Designing an antibody against a bacterial cupin domain

The target is a bacterial cupin type-2 domain-containing protein, and the binder is an antibody Fv.

Target sequence: MDVTNYFPGDEMNLIDLGDGIKRKVTAYSDNLMCVEVHFEEGAVGALHSHPHEQITYILSGRFEFNIGGTKKILSAGDSTYKQPNIEHGAVCLEPGVLLDIFTPSRADFL

Starting design: VH: EVQLVESGGGLVQPKGSLKLSCATSGFTFSDHIMHWVRQAPGKDLEWVARIEVESQNYATYYAASVKDRITISRDDSQSMLYLEMNSLRSEDTAMYYCVRQNNIGGVAVLDFWGQGTTLTVSS VL: EIQMTQTTSSLSASLGDRVTISCRASQDVYRQVNWYQQQPDGAVKLLIYYTHRLHSGVPSRFSGSGSGTDYSLTITNLEQEDIATYFCQQFYDLRLTFGGGTKLEIK

Predicted starting complex, target first:
Amino acid sequence: MDVTNYFPGDEMNLIDLGDGIKRKVTAYSDNLMCVEVHFEEGAVGALHSHPHEQITYILSGRFEFNIGGTKKILSAGDSTYKQPNIEHGAVCLEPGVLLDIFTPSRADFL
Amino acid sequence: EVQLVESGGGLVQPKGSLKLSCATSGFTFSDHIMHWVRQAPGKDLEWVARIEVESQNYATYYAASVKDRITISRDDSQSMLYLEMNSLRSEDTAMYYCVRQNNIGGVAVLDFWGQGTTLTVSS
Amino acid sequence: EIQMTQTTSSLSASLGDRVTISCRASQDVYRQVNWYQQQPDGAVKLLIYYTHRLHSGVPSRFSGSGSGTDYSLTITNLEQEDIATYFCQQFYDLRLTFGGGTKLEIK
Repeated sequence: MDVTNYFPGDEMNLIDLGDGIKRKVTAYSDNLMCVEVHFEEGAVGALHSHPHEQITYILSGRFEFNIGGTKKILSAGDSTYKQPNIEHGAVCLEPGVLLDIFTPSRADFL
Repeated sequence: EVQLVESGGGLVQPKGSLKLSCATSGFTFSDHIMHWVRQAPGKDLEWVARIEVESQNYATYYAASVKDRITISRDDSQSMLYLEMNSLRSEDTAMYYCVRQNNIGGVAVLDFWGQGTTLTVSS
Repeated sequence: EIQMTQTTSSLSASLGDRVTISCRASQDVYRQVNWYQQQPDGAVKLLIYYTHRLHSGVPSRFSGSGSGTDYSLTITNLEQEDIATYFCQQFYDLRLTFGGGTKLEIK
């Protein structure tokens, strides 16, 4: 019934995933989710895949992305696109924050 | 219960051909990247090939040592993985494992291995 | 191609011992190292993934550690069923590579 339009950042939980990574779901609906992922230097979003499409926008830091076997070093202001089920991961070279956008929502983050 | 059962191994002449099969059950086969890994007698495990899921257009990848002689394929409707090998050489003599890739805790792993099937290329 | 090197090819220990099996990568693999147990009959199981995380059903006497290029598997309180060959494997690159294996025997 109620649609949530406003997600104050101080009301959203920053969850420690271990191994130098923290995650905060910033806003979502059934079909769309925005997530901050905070990386310490050398922390790794290990190679994995999922059916959700994903865009990542780099807020800060420097990262080596691996998408489908192609590696590129990206920094603040750069973006990536991941097709459904493409293998991808990221290594944090300089501490920073990624914004991950998923469609549909990652129900497993809630 | 997850099961991966390889078959089709045996004795083959040099320059011959063979097709290995892997029958799978106990999981949704179409959701998983699948691999073949081999081990020659007394040697290391060697990754041979992998095949993607449908949303990645069943893309295939091969080790350099076997490129152009080996074809990995899958039949999602039958839950079957295949490895077709041509122009066989003595160095292809090995135990061949059917291997499932999974994501556990957001990490890609090879979490289930079949018992293997042995290919012997005669001398 | 990323090489994974296990310099110790075989290792003997007594029941109840603690052993450590080493694995060196030819470059930084950013802790994306898995460990496998191969039984004498050839059956292979995942033990540890992402350097230190235990796979479901693996006894807590198994542990993993490492960073950069140097990784290890530690087994404490050795039991008879631990007779096996242990392989490390990197998953930093999609072209997967395995170490040469370390065969563990109990004397």

Binder residues carry H: (heavy chain) or L: (light chain) and are numbered sequentially along each chain; target residues have no prefix. Every structure and binding outcome here is a computer prediction, not a measurement.

The starting design sits mostly on target loops. CDR-H2 meets P84 through E87, with H:R50 forming a salt bridge to E87. CDR-H3 runs along A46 through S49. CDR-L1 and CDR-L2 cover D19, V44, A46 and V91, while CDR-L3 reaches E64, N66 and K71. Each variant is built on and compared with the current lead, initially this design.

1. Problem: How does H:N103F/L:Y92N, in CDR-H3 and CDR-L3, fare? Solution: It is predicted to bind far worse, with no reliable placement on the target. In the lead, H:N103 hydrogen-bonds to the side chain and backbone of S49, and L:Y92 to E64. Phenylalanine lacks a polar side chain and asparagine lacks tyrosine's reach, so either swap could be responsible.

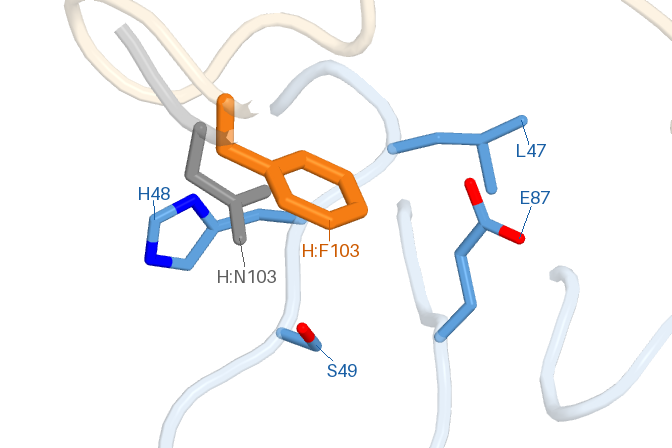
H:N103F near target H48 and S49, with the old side chain gray, the new one orange and target residues blue. Dashes in these pictures mark polar contacts in a single prediction; the text follows the consensus of the predictions, so the two can differ.

2. Problem: What does H:N103H/H:G106L do to CDR-H3? Solution: Predicted binding is much worse, and the model finds no dependable arrangement. Histidine may not reproduce asparagine's bonds to S49, and leucine adds bulk where glycine only skims A46, L47 and H48.

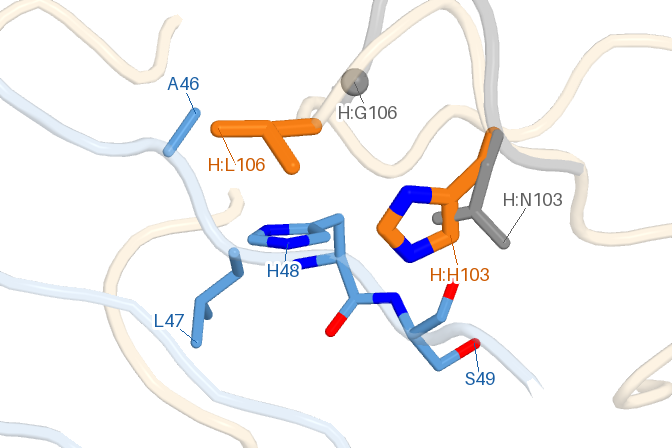
H:N103H/H:G106L laid onto the earlier design's pose, beside target A46 through S49.

3. Problem: What follows from H:E54K/H:G106D, in CDR-H2 and CDR-H3? Solution: The variant is predicted to bind better and becomes the current lead. H:D106 rests against H48, hydrogen-bonds to it through the backbone and forms a salt bridge with target R106, despite the like charge of nearby D108. Position H:54 has no lasting contact either way. The added contacts may help, but neither swap is tested alone.

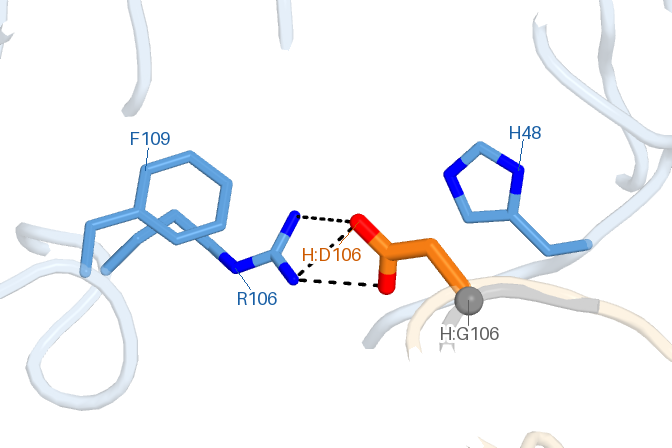
H:G106D with target H48, R106 and F109.

4. Problem: How does H:N103K/L:D93N, in both third loops, compare? Solution: It is predicted to bind far worse and cannot be placed reliably. Lysine replaces the compact amide that bonds to S49, while neutral asparagine cannot keep the salt bridge of L:D93 to K71. Either change could matter.

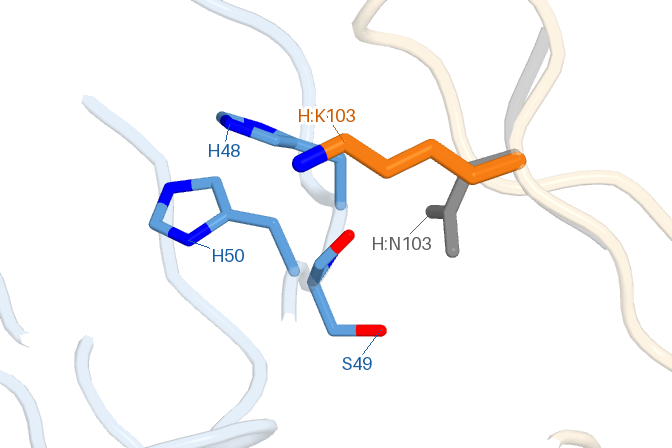
H:N103K laid onto the earlier design's pose, near target H48, S49 and H50.

5. Problem: What is the effect of L:Y30H/L:F91L, in CDR-L1 and CDR-L3? Solution: Predicted binding is about the same, so the lead stays. Histidine covers V44 and V91 as tyrosine does, and leucine, like phenylalanine, only brushes L47. Both positions seem to accept a smaller side chain.

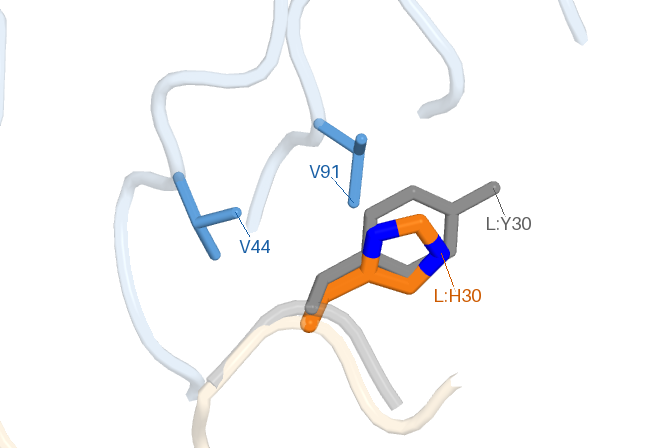
L:Y30H with target V44 and V91.

6. Problem: Where does L:H52R/L:Y92Q, in CDR-L2 and CDR-L3, leave the design? Solution: The variant is predicted to bind worse. Arginine turns a hydrogen bond with D19 into a salt bridge, but glutamine gives up tyrosine's bond to E64 and its packing against K71. L:Q32 also loses V44. Those losses plausibly outweigh the new charge pair.

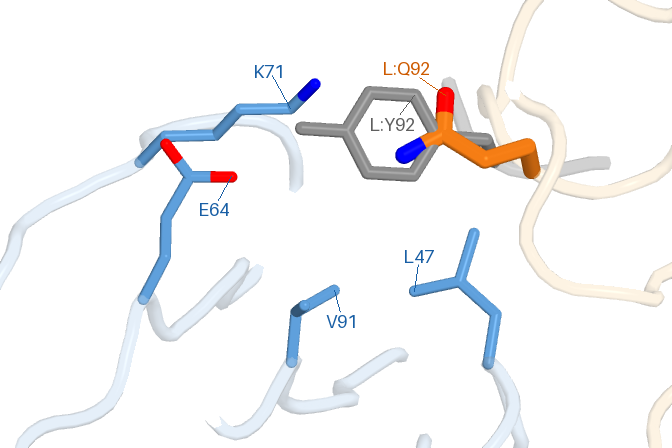
L:Y92Q with target L47, E64, K71 and V91.

7. Problem: What comes of H:D106R/L:Y50V/L:D93L, spanning CDR-H3, CDR-L2 and CDR-L3? Solution: This variant is predicted to bind much worse, without a trustworthy bound structure. Arginine could repel target R106, leucine cannot pair with K71, and valine removes a ring that lies against D19 and A46 and bonds to the V44 backbone. Their shares cannot be separated.

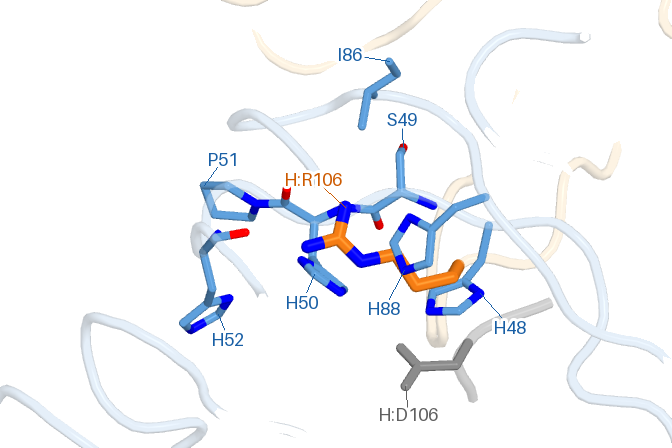
H:D106R laid onto the earlier design's pose, near target H48 through H52, I86 and H88.

8. Problem: How does CDR-H3 respond to H:Q101N/H:A108M? Solution: The pair is predicted to bind better and is carried forward. Methionine keeps alanine's backbone hydrogen bond with L47 and adds packing against it. L:F91 and L:L94 also close in on L47, and L:F91 on A46. This hydrophobic cluster may outweigh the losses: the H:101 bond to E87, the H:D106 bond to H48 and the L:L94 contact with G69.

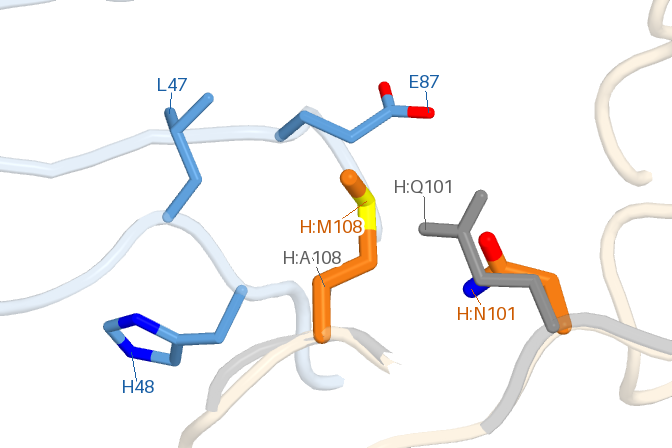
H:A108M/H:Q101N with target L47, H48 and E87.

9. Problem: What happens with H:E52Q in CDR-H2, joined by H:N101Q/H:G105N in CDR-H3? Solution: Predicted binding is better, making this the current lead. H:E52 puts a negative charge beside E87, whereas neutral glutamine hydrogen-bonds to E87 and the N85 backbone. The restored H:Q101 only grazes E87, and H:N105 has no lasting contact. Relief of repulsion is the likeliest explanation, though it is not isolated.

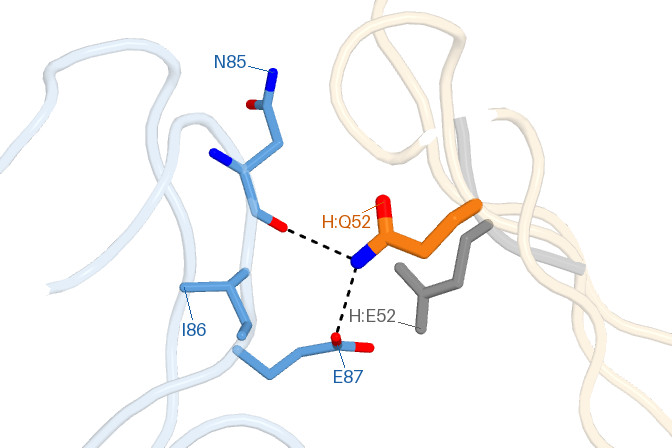
H:E52Q with target N85, I86 and E87.

10. Problem: What does removing a charge and a hydroxyl with H:D106S/L:Y50F do? Solution: Predicted binding is essentially unchanged, and the lead stands. Serine keeps the H48 contact, losing both the R106 salt bridge and the like charge beside D108. Phenylalanine stays against A46 and trades D19 for V44, while L:R31 gains a bond to the G42 backbone. Neither the salt bridge nor the hydroxyl appears essential.

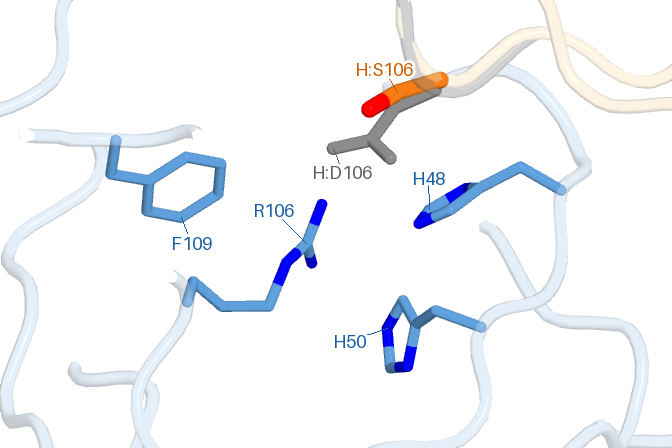
H:D106S with target H48, H50, R106 and F109.

11. Problem: How does H:Q101K/L:D93E, in both third loops, perform? Solution: It is predicted to bind worse. Glutamate preserves the K71 salt bridge, lysine gains a hydrogen bond to S49, and L:Y92 gains one to K71. L:L94 loses L47 and gains G69, which may matter, but the contacts do not clearly explain the decline.

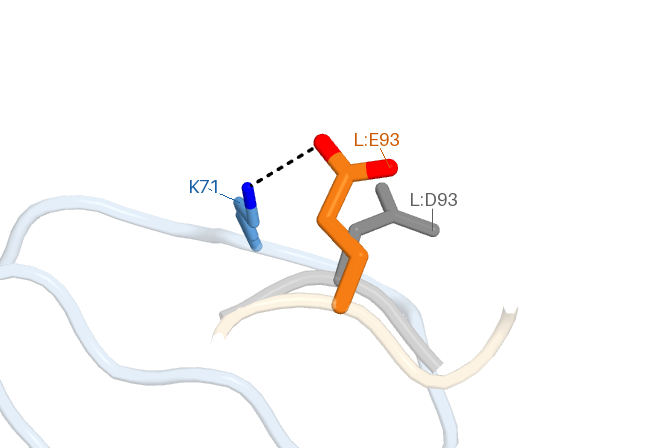
L:D93E with target K71.

12. Problem: What results from H:I33D/L:L94A, in CDR-H1 and CDR-L3? Solution: The model predicts far worse binding. Both original side chains lie against E87. Aspartate brings a like charge there, while alanine loses leucine's contacts with L47 and G68. H:Q52 and H:S55 also lose hydrogen bonds, although H:Q101 and H:D106 regain theirs. Repulsion and lost packing probably both contribute.

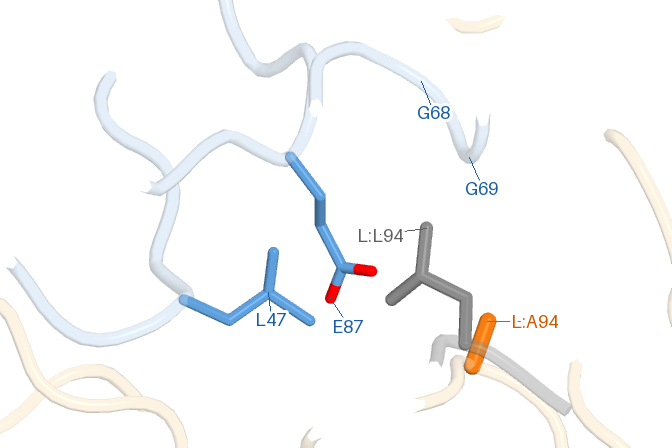
L:L94A with target L47, G68, G69 and E87.

13. Problem: How does H:S55Y/H:D106A, in CDR-H2 and CDR-H3, compare? Solution: Binding is predicted to be much worse. Tyrosine lies against P84 but loses serine's hydrogen bonds to P84 and N85. Alanine keeps H48 and loses R106, much like the tolerated serine in variant 10. That points tentatively to tyrosine's bulk.

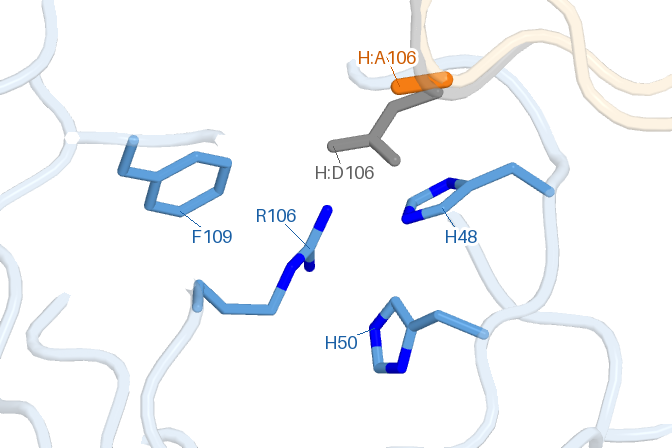
H:D106A with target H48, H50, R106 and F109.

14. Problem: What is the effect of L:R31G/L:R53G, in CDR-L1 and CDR-L2? Solution: The variant is predicted to bind worse. In the lead, L:R53 forms a salt bridge with D19, which L:R31 now only brushes. Neither glycine holds a contact, and L:Y50 loses D19 too. This acidic site seems to favor a positive partner.

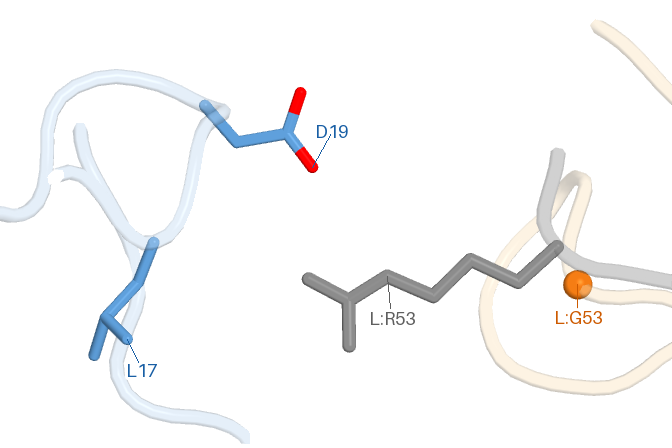
L:R53G with target L17 and D19.

15. Problem: What does H:S55P/L:Y30R do in CDR-H2 and CDR-L1? Solution: Predicted binding is about level with the lead, which stays. Arginine rests against V91 as tyrosine does. Proline drops serine's hydrogen bonds and only skims P84 and N85, suggesting that compactness matters more at H:55 than those bonds.

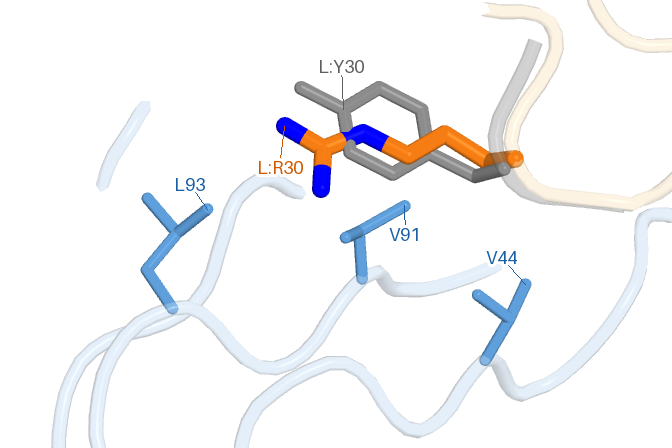
L:Y30R with target V44, V91 and L93.

16. Problem: How does H:Q101H/H:V107Y/L:Y50V, in CDR-H3 and CDR-L2, fare? Solution: It is predicted to bind far worse. Histidine only grazes S49, and tyrosine keeps valine's contact with A46. L:V50 loses D19 and A46, and L:Y92 loses its backbone bond to N66, though L:R53 gains a bond to the L17 backbone. Losing the L:50 ring is a plausible cause, but the other swaps may contribute.

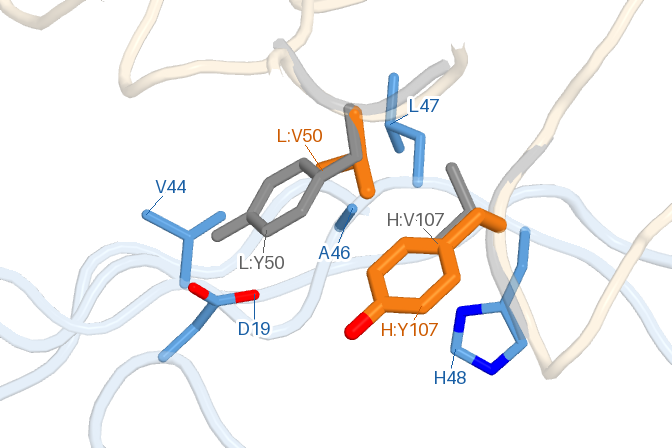
H:V107Y/L:Y50V with target D19, V44, A46, L47 and H48.

The best design is variant 9, predicted to bind far better than the start, with a confidently modelled interface. It carries H:E52Q/H:E54K/H:G105N/H:G106D/H:A108M and an unchanged light chain.

Final design: VH: EVQLVESGGGLVQPKGSLKLSCATSGFTFSDHIMHWVRQAPGKDLEWVARIQVKSQNYATYYAASVKDRITISRDDSQSMLYLEMNSLRSEDTAMYYCVRQNNINDVMVLDFWGQGTTLTVSS VL: EIQMTQTTSSLSASLGDRVTISCRASQDVYRQVNWYQQQPDGAVKLLIYYTHRLHSGVPSRFSGSGSGTDYSLTITNLEQEDIATYFCQQFYDLRLTFGGGTKLEIK

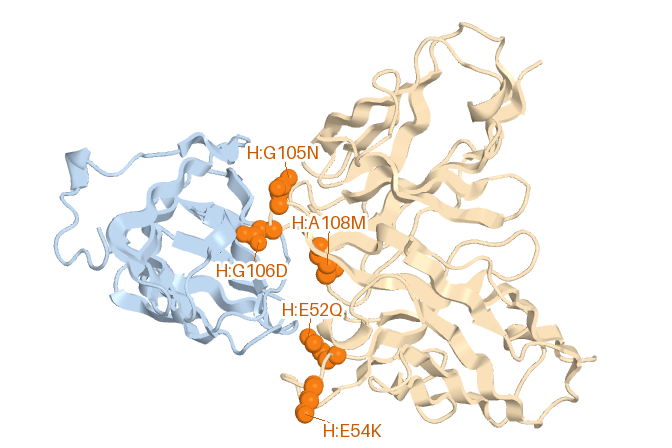
The final complex, with the target pale blue, the binder pale orange and side chains that differ from the start as orange spheres.

Because swaps come in groups, preferences at single positions are inferences. Around E87, the predictions favor positive H:R50, a neutral amide at H:52 and hydrophobic H:I33 and L:L94, with a compact residue at H:55 beside P84. Around A46 and L47, they favor hydrophobic cover from H:V107 and H:M108, with an aromatic ring at L:50. At S49 they favor asparagine at H:103, and beside H48 a small polar residue at H:106, such as aspartate or serine.

Along the light chain, the predictions favor positive L:R53 against D19, tyrosine at L:92 reaching E64, and aspartate at L:93 against K71, while L:30 tolerates varied side chains. They argue against acids beside E87, bulky residues at H:55 or H:106, replacing H:N103, and shrinking L:Y50, L:Y92 or L:L94.